# Fitting a nanobody to an acylphosphatase helix

A small alanine sits among acidic neighbours on a helix of this Paracoccaceae acylphosphatase, leaving room for a binder's larger side chains to settle against it.

Target sequence: MTDRIAIRVRVSGRVQGVGFRAWTVAQAAALGLSGSVRNEADGAVLALLTGPEDRVARMLDALQEGPAPARVATVETTPGDWPAETGFRILR

Starting nanobody: EVQLVESGGGLVQPGGSLRLSCAASGRTSRIYVFGWFRQAPGKGRELVASISTVDDRTYYPDSVEGRFTISRDNAKRMVYLQMNSLRAEDTAVYYCAAGRGLSLNGDYDYWGQGTQVTVSS

Computed backbone of the complex, before any changes:
């Protein structure tokens, strides 16, 4: 049994307009994670990831690379809020 | 590849304090936990503090709770262990460790060479 974690992830680089959010939803769903992803006005992508620690670690590894068109510069994390509902969605 | 180098060990009297440092180098972007372990002669290695790089959660076993504090400086790639109110039973080789998983009390993938801490009158 693996402990659960909630984190906010800020991904910077060439990460908007490259299918990043749709890719994130697909990856998170495959890993059974809940949360959300959205574009930020400054060009970053912001994700909330919640779920088992081992699955979140795998998602963080994937976010270091992103989908093929992306060029990820940084992945920054902070504590996240727990969502009221399960599932992973694009916001906005 | 990640390298860890400990420093700051030495001889200290009971009740004293000591601060250990761990310099991390190499590919650290996928390191999600740092920990300090200790190993006294004839004993197994024991986790004494760990810290998450993703949300700064910490873990301490009861034997050191309130006396030891783990911290990190991400910009300098440093991990610290502040040890206060030291006792003879804290005498051990102390190791810095790093893990690619998020479990604070799970397996660790990279290890330093260790630094000796001796608590004696």
């Amino acid at each position: 049994m693996t402990d659960r974690i909630a984190i906010r992830v800020r991904v910077s680089g060439r990460v908007q307009g490259v299918g990043f959010r749709a890719w994130t939803v697909a990856q998170a769903a495959a890993l059974g994670l809940s949360g959300s992803v959205r574009n930020e006005a400054d060009g970053a992508v912001l994700a909330l990831l919640t779920g088992p620690e081992d699955r979140v670690a795998r998602m963080l590894d994937a976010l270091q690379e992103g989908p093929a068109p992306a060029r990820v510069a940084t992945v920054e994390t902070t504590p996240g809020d727990w969502p009221a509902e399960t599932g992973f969605r694009i916001l906005r | 590849e990640v390298q860890l180098v400990e420093s700051g060990g030495g001889l200290v009297q009971p009740g004293g304090s000591l601060r250990l440092s761990c310099a991390a180098s190499g590919r650290t972007s996928r390191i999600y936990v740092f920990g300090w372990f200790r190993q006294a002669p004839g004993k197994g290695r024991e986790l004494v503090a760990s810290i998450s790089t993703v949300d700064d959660r910490t873990y301490y076993p009861d034997s050191v709770e309130g006396r030891f504090t783990i911290s990190r400086d991400n910009a300098k790639r440093m991990v610290y262990l502040q040890m206060n109110s030291l006792r003879a039973e804290d005498t051990a080789v102390y190791y810095c460790a790093a893990g690619r998983g998020l479990s604070l009390n799970g397996d660790y993938d990279y290890w330093g060479q260790g630094t000796q801490v001796t608590v004696s009158s």

All structures and outcomes here are computed, not measured. Residues are numbered sequentially along each chain, not by an antibody scheme.

That alanine is target Ala57, and the nanobody surrounds it with its binding loops, CDR1 to CDR3. Binder Tyr32 and Leu102 rest on it, Val54 reaches a neighbouring strand, and Arg30 and Arg57 pair with target glutamates. Each round mutates the best design so far, called the reference, and only improvements carry forward.

## What does p.Thr53His + p.Asp55Met do?

This pair is predicted to weaken binding greatly. In the reference's CDR2, Thr53 grazes target Thr77 and Asp55 rests against target Pro79. Larger replacements may crowd that strand, but the variant has no reliable pose to confirm this.

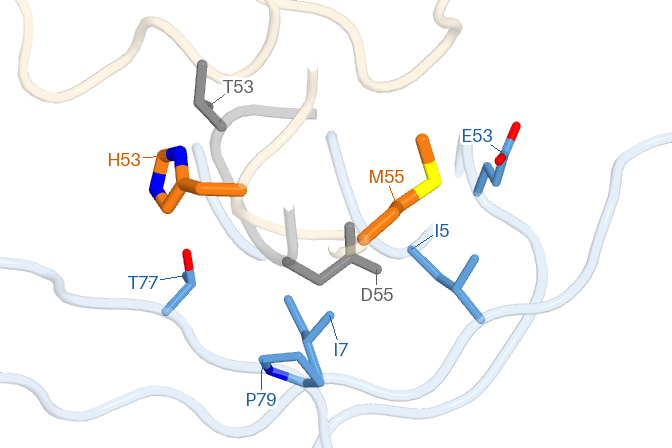
Binder p.Thr53His + p.Asp55Met, old side chains gray and new ones orange, with target residues including Thr77 and Pro79 in blue. In every panel, a dashed line is a polar contact in that particular model; only those that persist from model to model count as bonds in the text.

## How does p.Arg30His + p.Asp55Glu fare?

It is expected to reduce affinity sharply. Arg30 in CDR1 lies against target Gln64 and forms a salt bridge with Glu65. Shorter, mostly neutral histidine probably cannot match it, though lengthening binder Asp55 may also hurt.

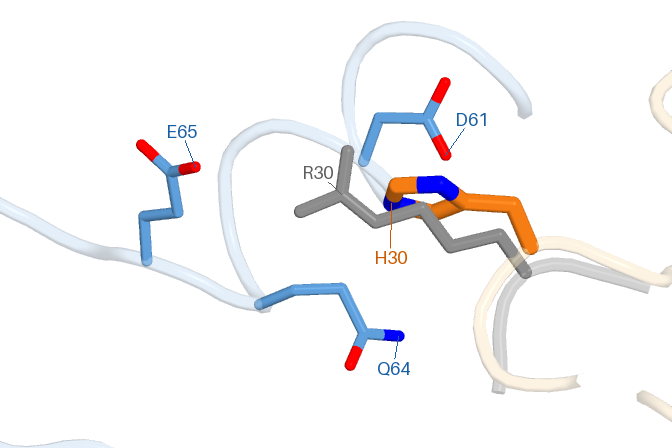
Binder p.Arg30His with target Asp61, Gln64 and Glu65.

## What comes of p.Val54Asn + p.Asp55Phe?

Much weaker binding is predicted. Binder Val54 touches target Thr77 and hydrogen-bonds to it through the backbone. Polar asparagine may fit there less well than valine, while phenylalanine adds considerable bulk near target Pro79.

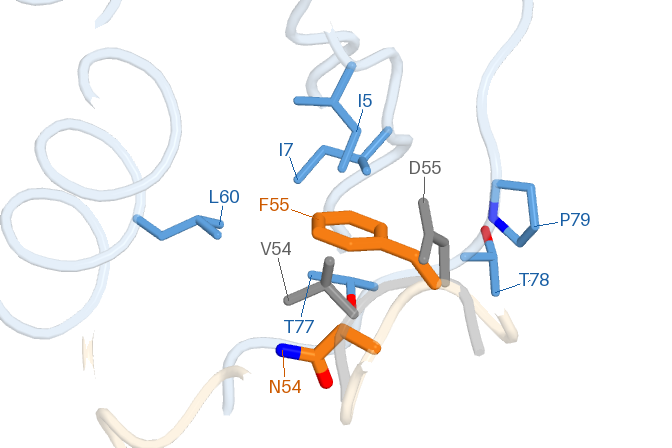
Binder p.Val54Asn + p.Asp55Phe with target Ile7, Leu60, Thr77 and Pro79.

## What about p.Ser29Thr + p.Arg30His?

Expected affinity falls steeply. Binder Ser29 only brushes target Gln64, so losing the reach and charge of binder Arg30 seems the likelier cause. Neither mutation is tested alone, however.

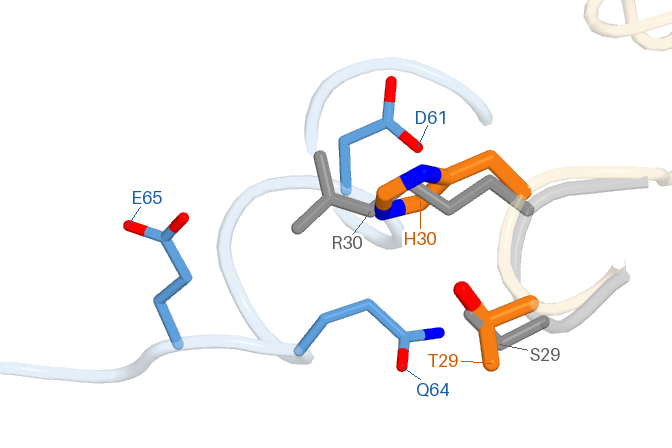
Binder p.Ser29Thr + p.Arg30His with target Asp61, Gln64 and Glu65.

## What follows from p.Arg30Trp + p.Thr53Val?

These mutations are predicted to weaken binding severely. Tryptophan offers size but no charge to pair with target Glu65, and valine removes a hydroxyl near target Thr77. No dependable bound arrangement emerges.

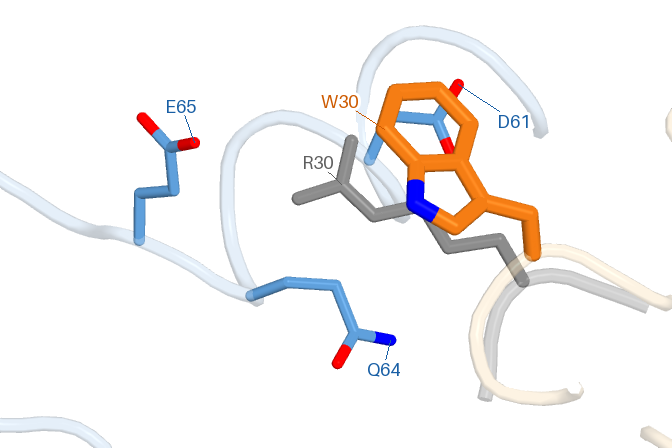
Binder p.Arg30Trp with target Asp61, Gln64 and Glu65.

## How does p.Ser29Gln + p.Asp55Glu compare?

A large loss of affinity is expected. Both binder side chains lengthen, one near target Gln64 and the other beside Pro79. Glutamate preserves the charge, so any harm from that mutation probably reflects shape.

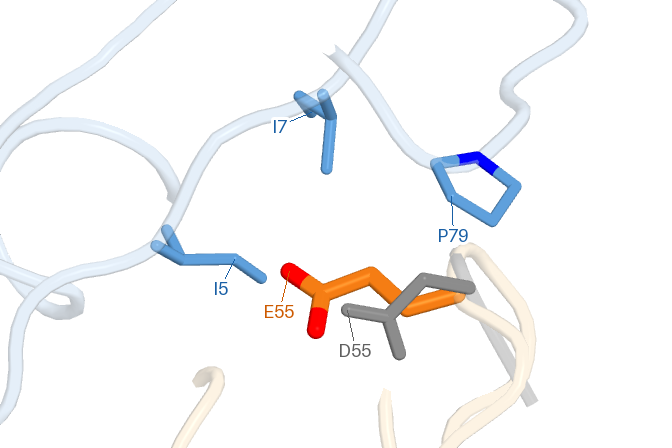
Binder p.Asp55Glu with target Ile5, Ile7 and Pro79.

## What happens with p.Asp55Leu + p.Leu102His?

Binding is predicted to be far weaker. Leu102 in CDR3 nestles against target Glu53, Val56 and Ala57, where a flat, polar histidine ring may be a poor substitute. Losing binder Asp55 could contribute too.

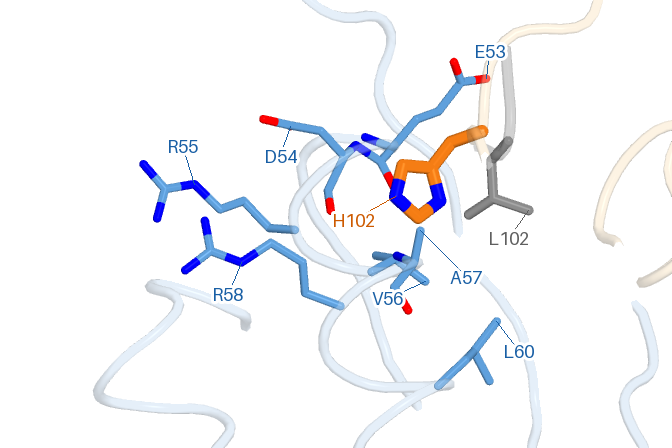
Binder p.Leu102His with target Glu53, Val56, Ala57 and Leu60.

## What does p.Ser29Arg + p.Asp56Gly do?

The pair is expected to enhance affinity, and this variant becomes the reference. Where serine only skims target Gln64, binder Arg29 lies against it and donates a hydrogen bond, plausibly thanks to its length. Binder position 56 has no lasting target contact before or after, though glycine might ease CDR2's turn.

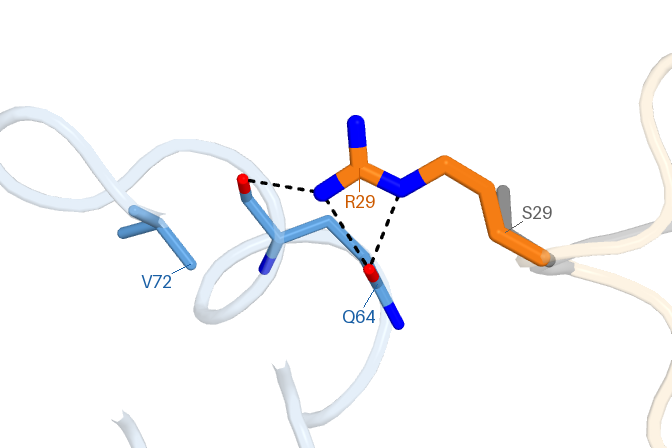
Binder p.Ser29Arg with target Gln64 and Val72.

## What about p.Tyr32Thr + p.Val54Pro + p.Leu102Val + p.Ser103Pro?

Together they are predicted to weaken binding drastically. Tyr32 in CDR1 covers target Ala57 and Leu60 while hydrogen-bonding to Asp61, a span threonine is unlikely to manage. Binder Leu102 also shrinks, and the prolines may distort CDR2 and CDR3.

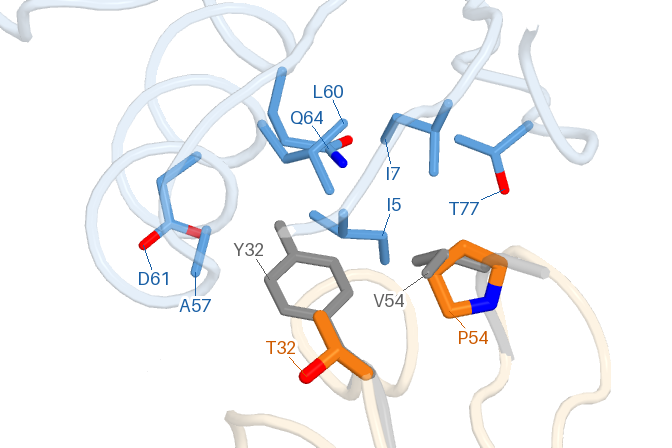
Binder p.Tyr32Thr + p.Val54Pro with target Ala57, Leu60, Asp61 and Thr77.

## How does p.Leu102Val + p.Ser103Tyr fare?

Affinity is expected to drop a long way. In this reference, Leu102 reaches target Ile5 as well as the helix, and valine may be too short to do both. Tyrosine also adds a large ring where serine scarcely meets target Glu53.

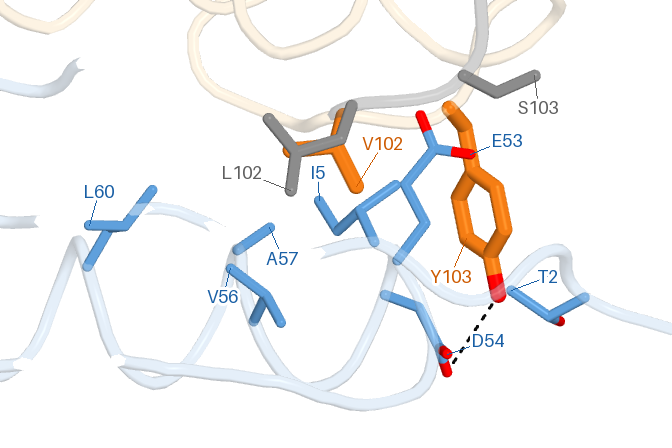
Binder p.Leu102Val + p.Ser103Tyr with target Ile5, Glu53, Val56 and Ala57.

## What comes of p.Val33Thr + p.Gly101Ser + p.Ser103Arg + p.Asn105Arg?

This set is predicted to strengthen binding, and all four mutations join the reference. Binder Arg103 trades serine's faint touch on target Glu53 for a salt bridge with Asp54, which binder Ser101 now grazes too. Binder positions 33 and 105 still lack persistent target contacts. Charge pairing on the acidic helix is a plausible explanation, though this round does not isolate it.

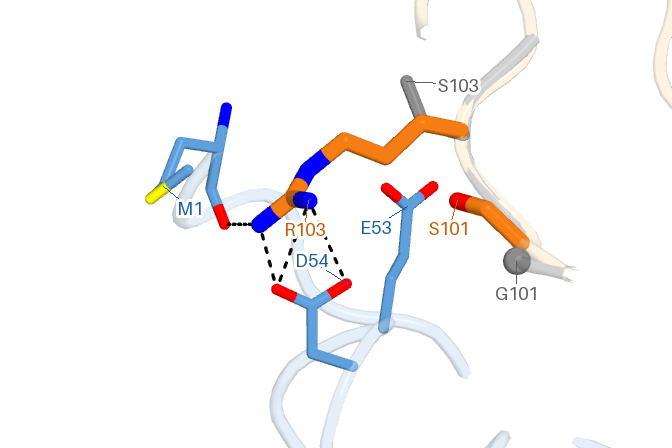
Binder p.Gly101Ser + p.Ser103Arg with target Met1, Glu53 and Asp54.

## How does p.Leu102Ile + p.Arg103Asn compare?

It is expected to reduce affinity substantially. Neutral asparagine cannot keep the salt bridge to target Asp54. Isoleucine matches leucine's size but branches closer to the backbone, which may spoil the fit against target Val56 and Ala57.

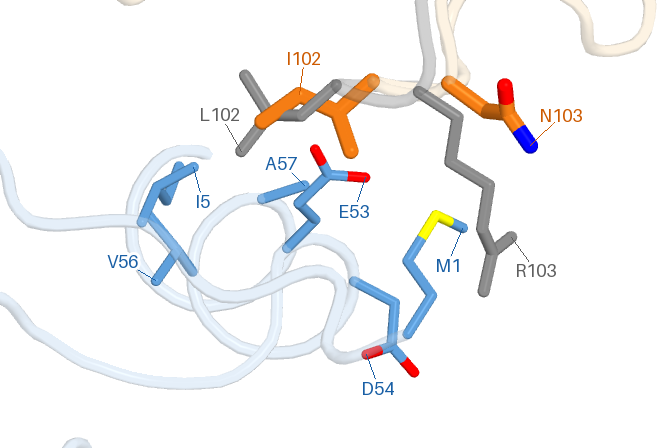
Binder p.Leu102Ile + p.Arg103Asn with target Ile5, Asp54, Val56 and Ala57.

## What follows from p.Tyr32Pro + p.Arg103Trp?

The prediction is much weaker binding. Proline lacks the ring and hydroxyl that tyrosine presents to the target helix, and tryptophan cannot balance the charge of target Asp54. Either loss could be responsible.

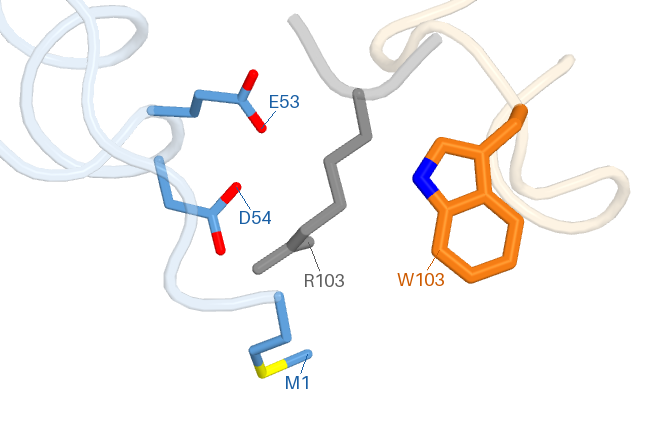
Binder p.Arg103Trp with target Met1, Glu53 and Asp54.

## What happens with p.Arg29Glu + p.Val54Leu + p.Leu102Arg + p.Arg103Asn?

A steep decline in affinity is expected. The binder gives up the arginines contacting target Gln64 and Asp54 and adds bulk beside Thr77. Although the helix is acidic, binder Arg102 probably suits the nonpolar patch at target Ile5 and Val56 poorly.

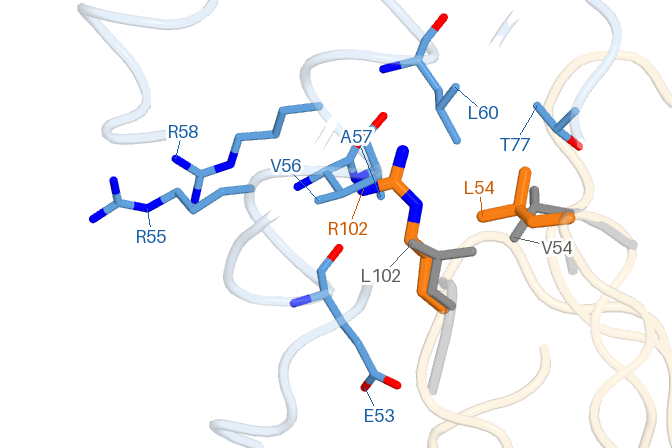
Binder p.Val54Leu + p.Leu102Arg with target Glu53, Val56, Leu60 and Thr77.

## What does p.Arg30Glu + p.Val54Asp + p.Arg57Pro + p.Arg100Thr do?

The combination is predicted to weaken binding greatly. It removes the arginines paired with target Glu65 and Glu53, plus another lightly touching Ala57. It also brings new carboxylates toward an acidic surface, so repulsion is a reasonable suspect.

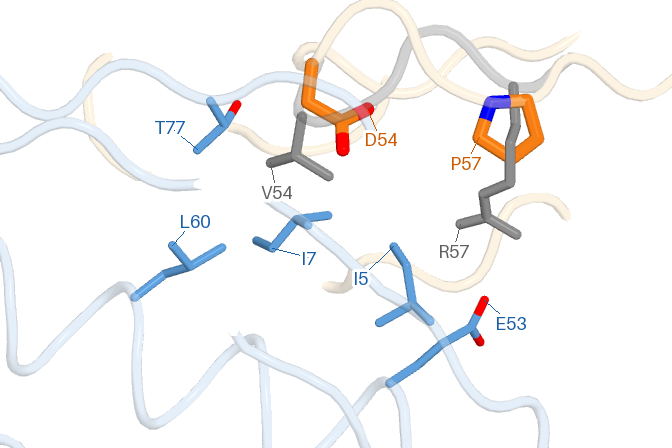
Binder p.Val54Asp + p.Arg57Pro with target Ile7, Glu53, Leu60 and Thr77.

## What about p.Tyr32Leu + p.Leu102Gln?

Expected affinity is far lower. Leucine's side chain cannot hydrogen-bond to target Asp61 as tyrosine's can, and glutamine brings a polar amide toward Ile5 and Val56. The fit around target Ala57 probably suffers.

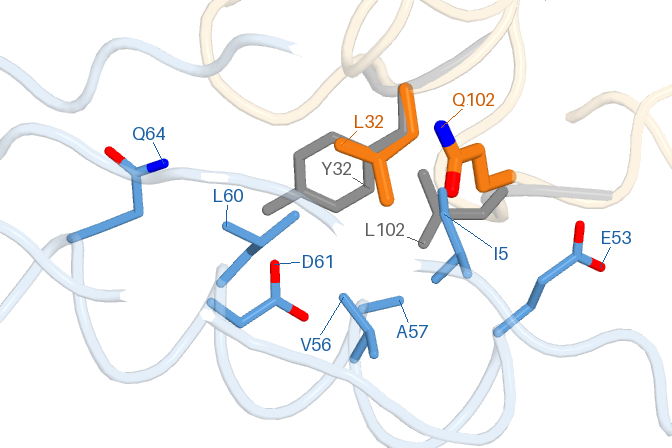
Binder p.Tyr32Leu + p.Leu102Gln with target Ile5, Val56, Ala57 and Asp61.

## How does p.Phe34Met + p.Gly99Ser fare?

These mutations are expected to enhance affinity, and both enter the reference. Neither position 34 in CDR1 nor 99 in CDR3 holds a steady target contact before or after, so their contacts do not explain the gain. They may alter how the loops are supported.

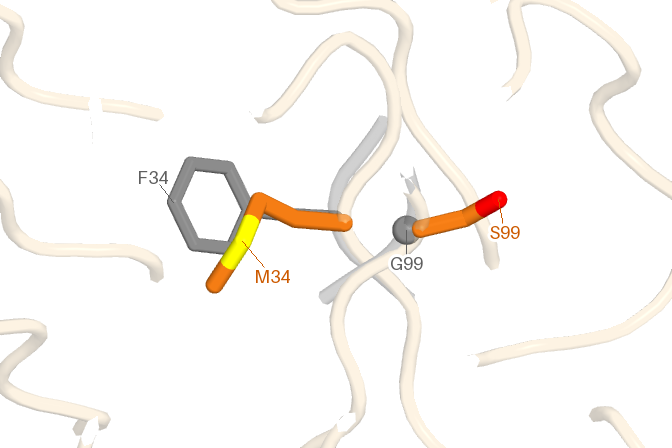
Binder p.Phe34Met + p.Gly99Ser, with no target residue near enough to draw.

## What comes of p.Arg30Asn + p.Tyr32Leu?

Predicted binding weakens sharply. In the current reference, Arg30 leans on target Asp61 without its earlier salt bridge, while Tyr32 hydrogen-bonds to that aspartate's backbone and side chain. The shorter replacements probably loosen this shared hold.

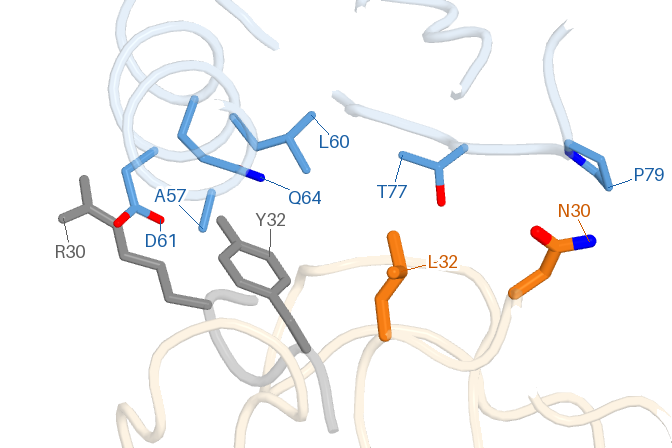
Binder p.Arg30Asn + p.Tyr32Leu with target Ala57, Leu60, Asp61 and Gln64.

## How does p.Arg30Tyr + p.Tyr32Gly compare?

The pair is expected to reduce affinity severely. Glycine leaves no side chain to cover target Ala57 and Leu60, and a tyrosine replacing the arginine beside target Asp61 apparently cannot compensate.

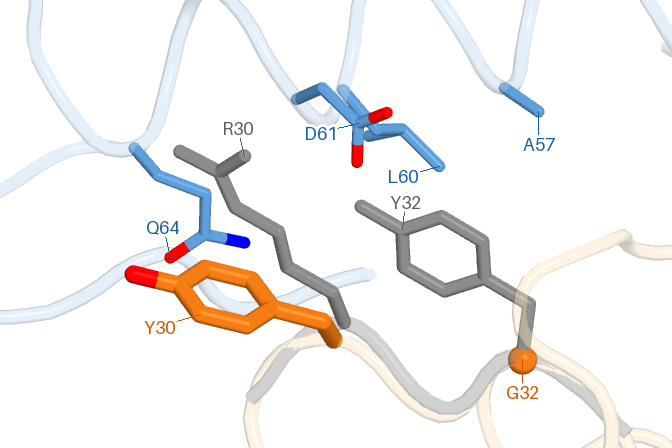
Binder p.Arg30Tyr + p.Tyr32Gly with target Ala57, Leu60, Asp61 and Gln64.

## The resulting design

The best design combines p.Ser29Arg + p.Val33Thr + p.Phe34Met + p.Asp56Gly + p.Gly99Ser + p.Gly101Ser + p.Ser103Arg + p.Asn105Arg. It is predicted to bind far more strongly than the starting nanobody, with a confidently modelled interface.

Final sequence: EVQLVESGGGLVQPGGSLRLSCAASGRTRRIYTMGWFRQAPGKGRELVASISTVDGRTYYPDSVEGRFTISRDNAKRMVYLQMNSLRAEDTAVYYCAASRSLRLRGDYDYWGQGTQVTVSS

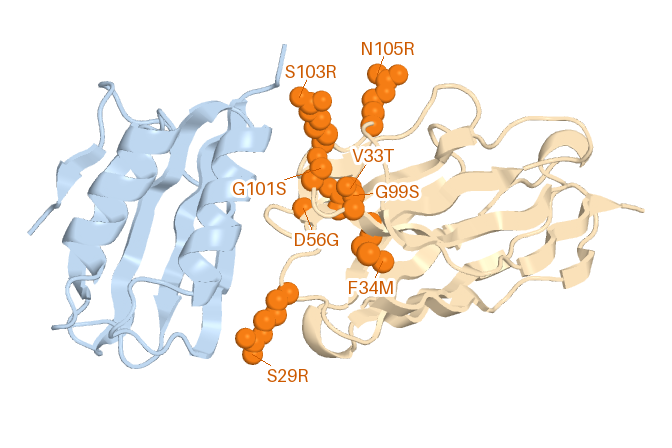
The whole final complex, target pale blue and binder pale orange, with side chains that differ from the start as orange spheres.

## What this target wants from a binder

The predictions favor a closely fitted, largely nonpolar centre. Binder Tyr32 supplies a ring for target Ala57 and Leu60 and hydrogen bonding for Asp61. Binder Leu102 fits against target Ile5, Glu53, Val56 and Ala57. The binder's compact Val54 meets target Ile7, Leu60 and Thr77, with a backbone hydrogen bond to the threonine, while its neighbour Asp55 rests on target Pro79.

Around that centre, they favor long, positive side chains. Binder Arg57 pairs with target Glu53, binder Arg103 pairs with target Asp54 and hydrogen-bonds to Thr2, and binder Arg30 lies against target Asp61. Binder Arg29 remains, although its bond to target Gln64 is not among the final steady contacts.

The predictions argue against replacing binder Arg30, Tyr32, Val54, Asp55 or Leu102, even conservatively, and against making the binding face more acidic. Because mutations always come in groups here, individual blame is uncertain. The favored approach is to preserve the centre and vary positions that touch the target lightly or not at all.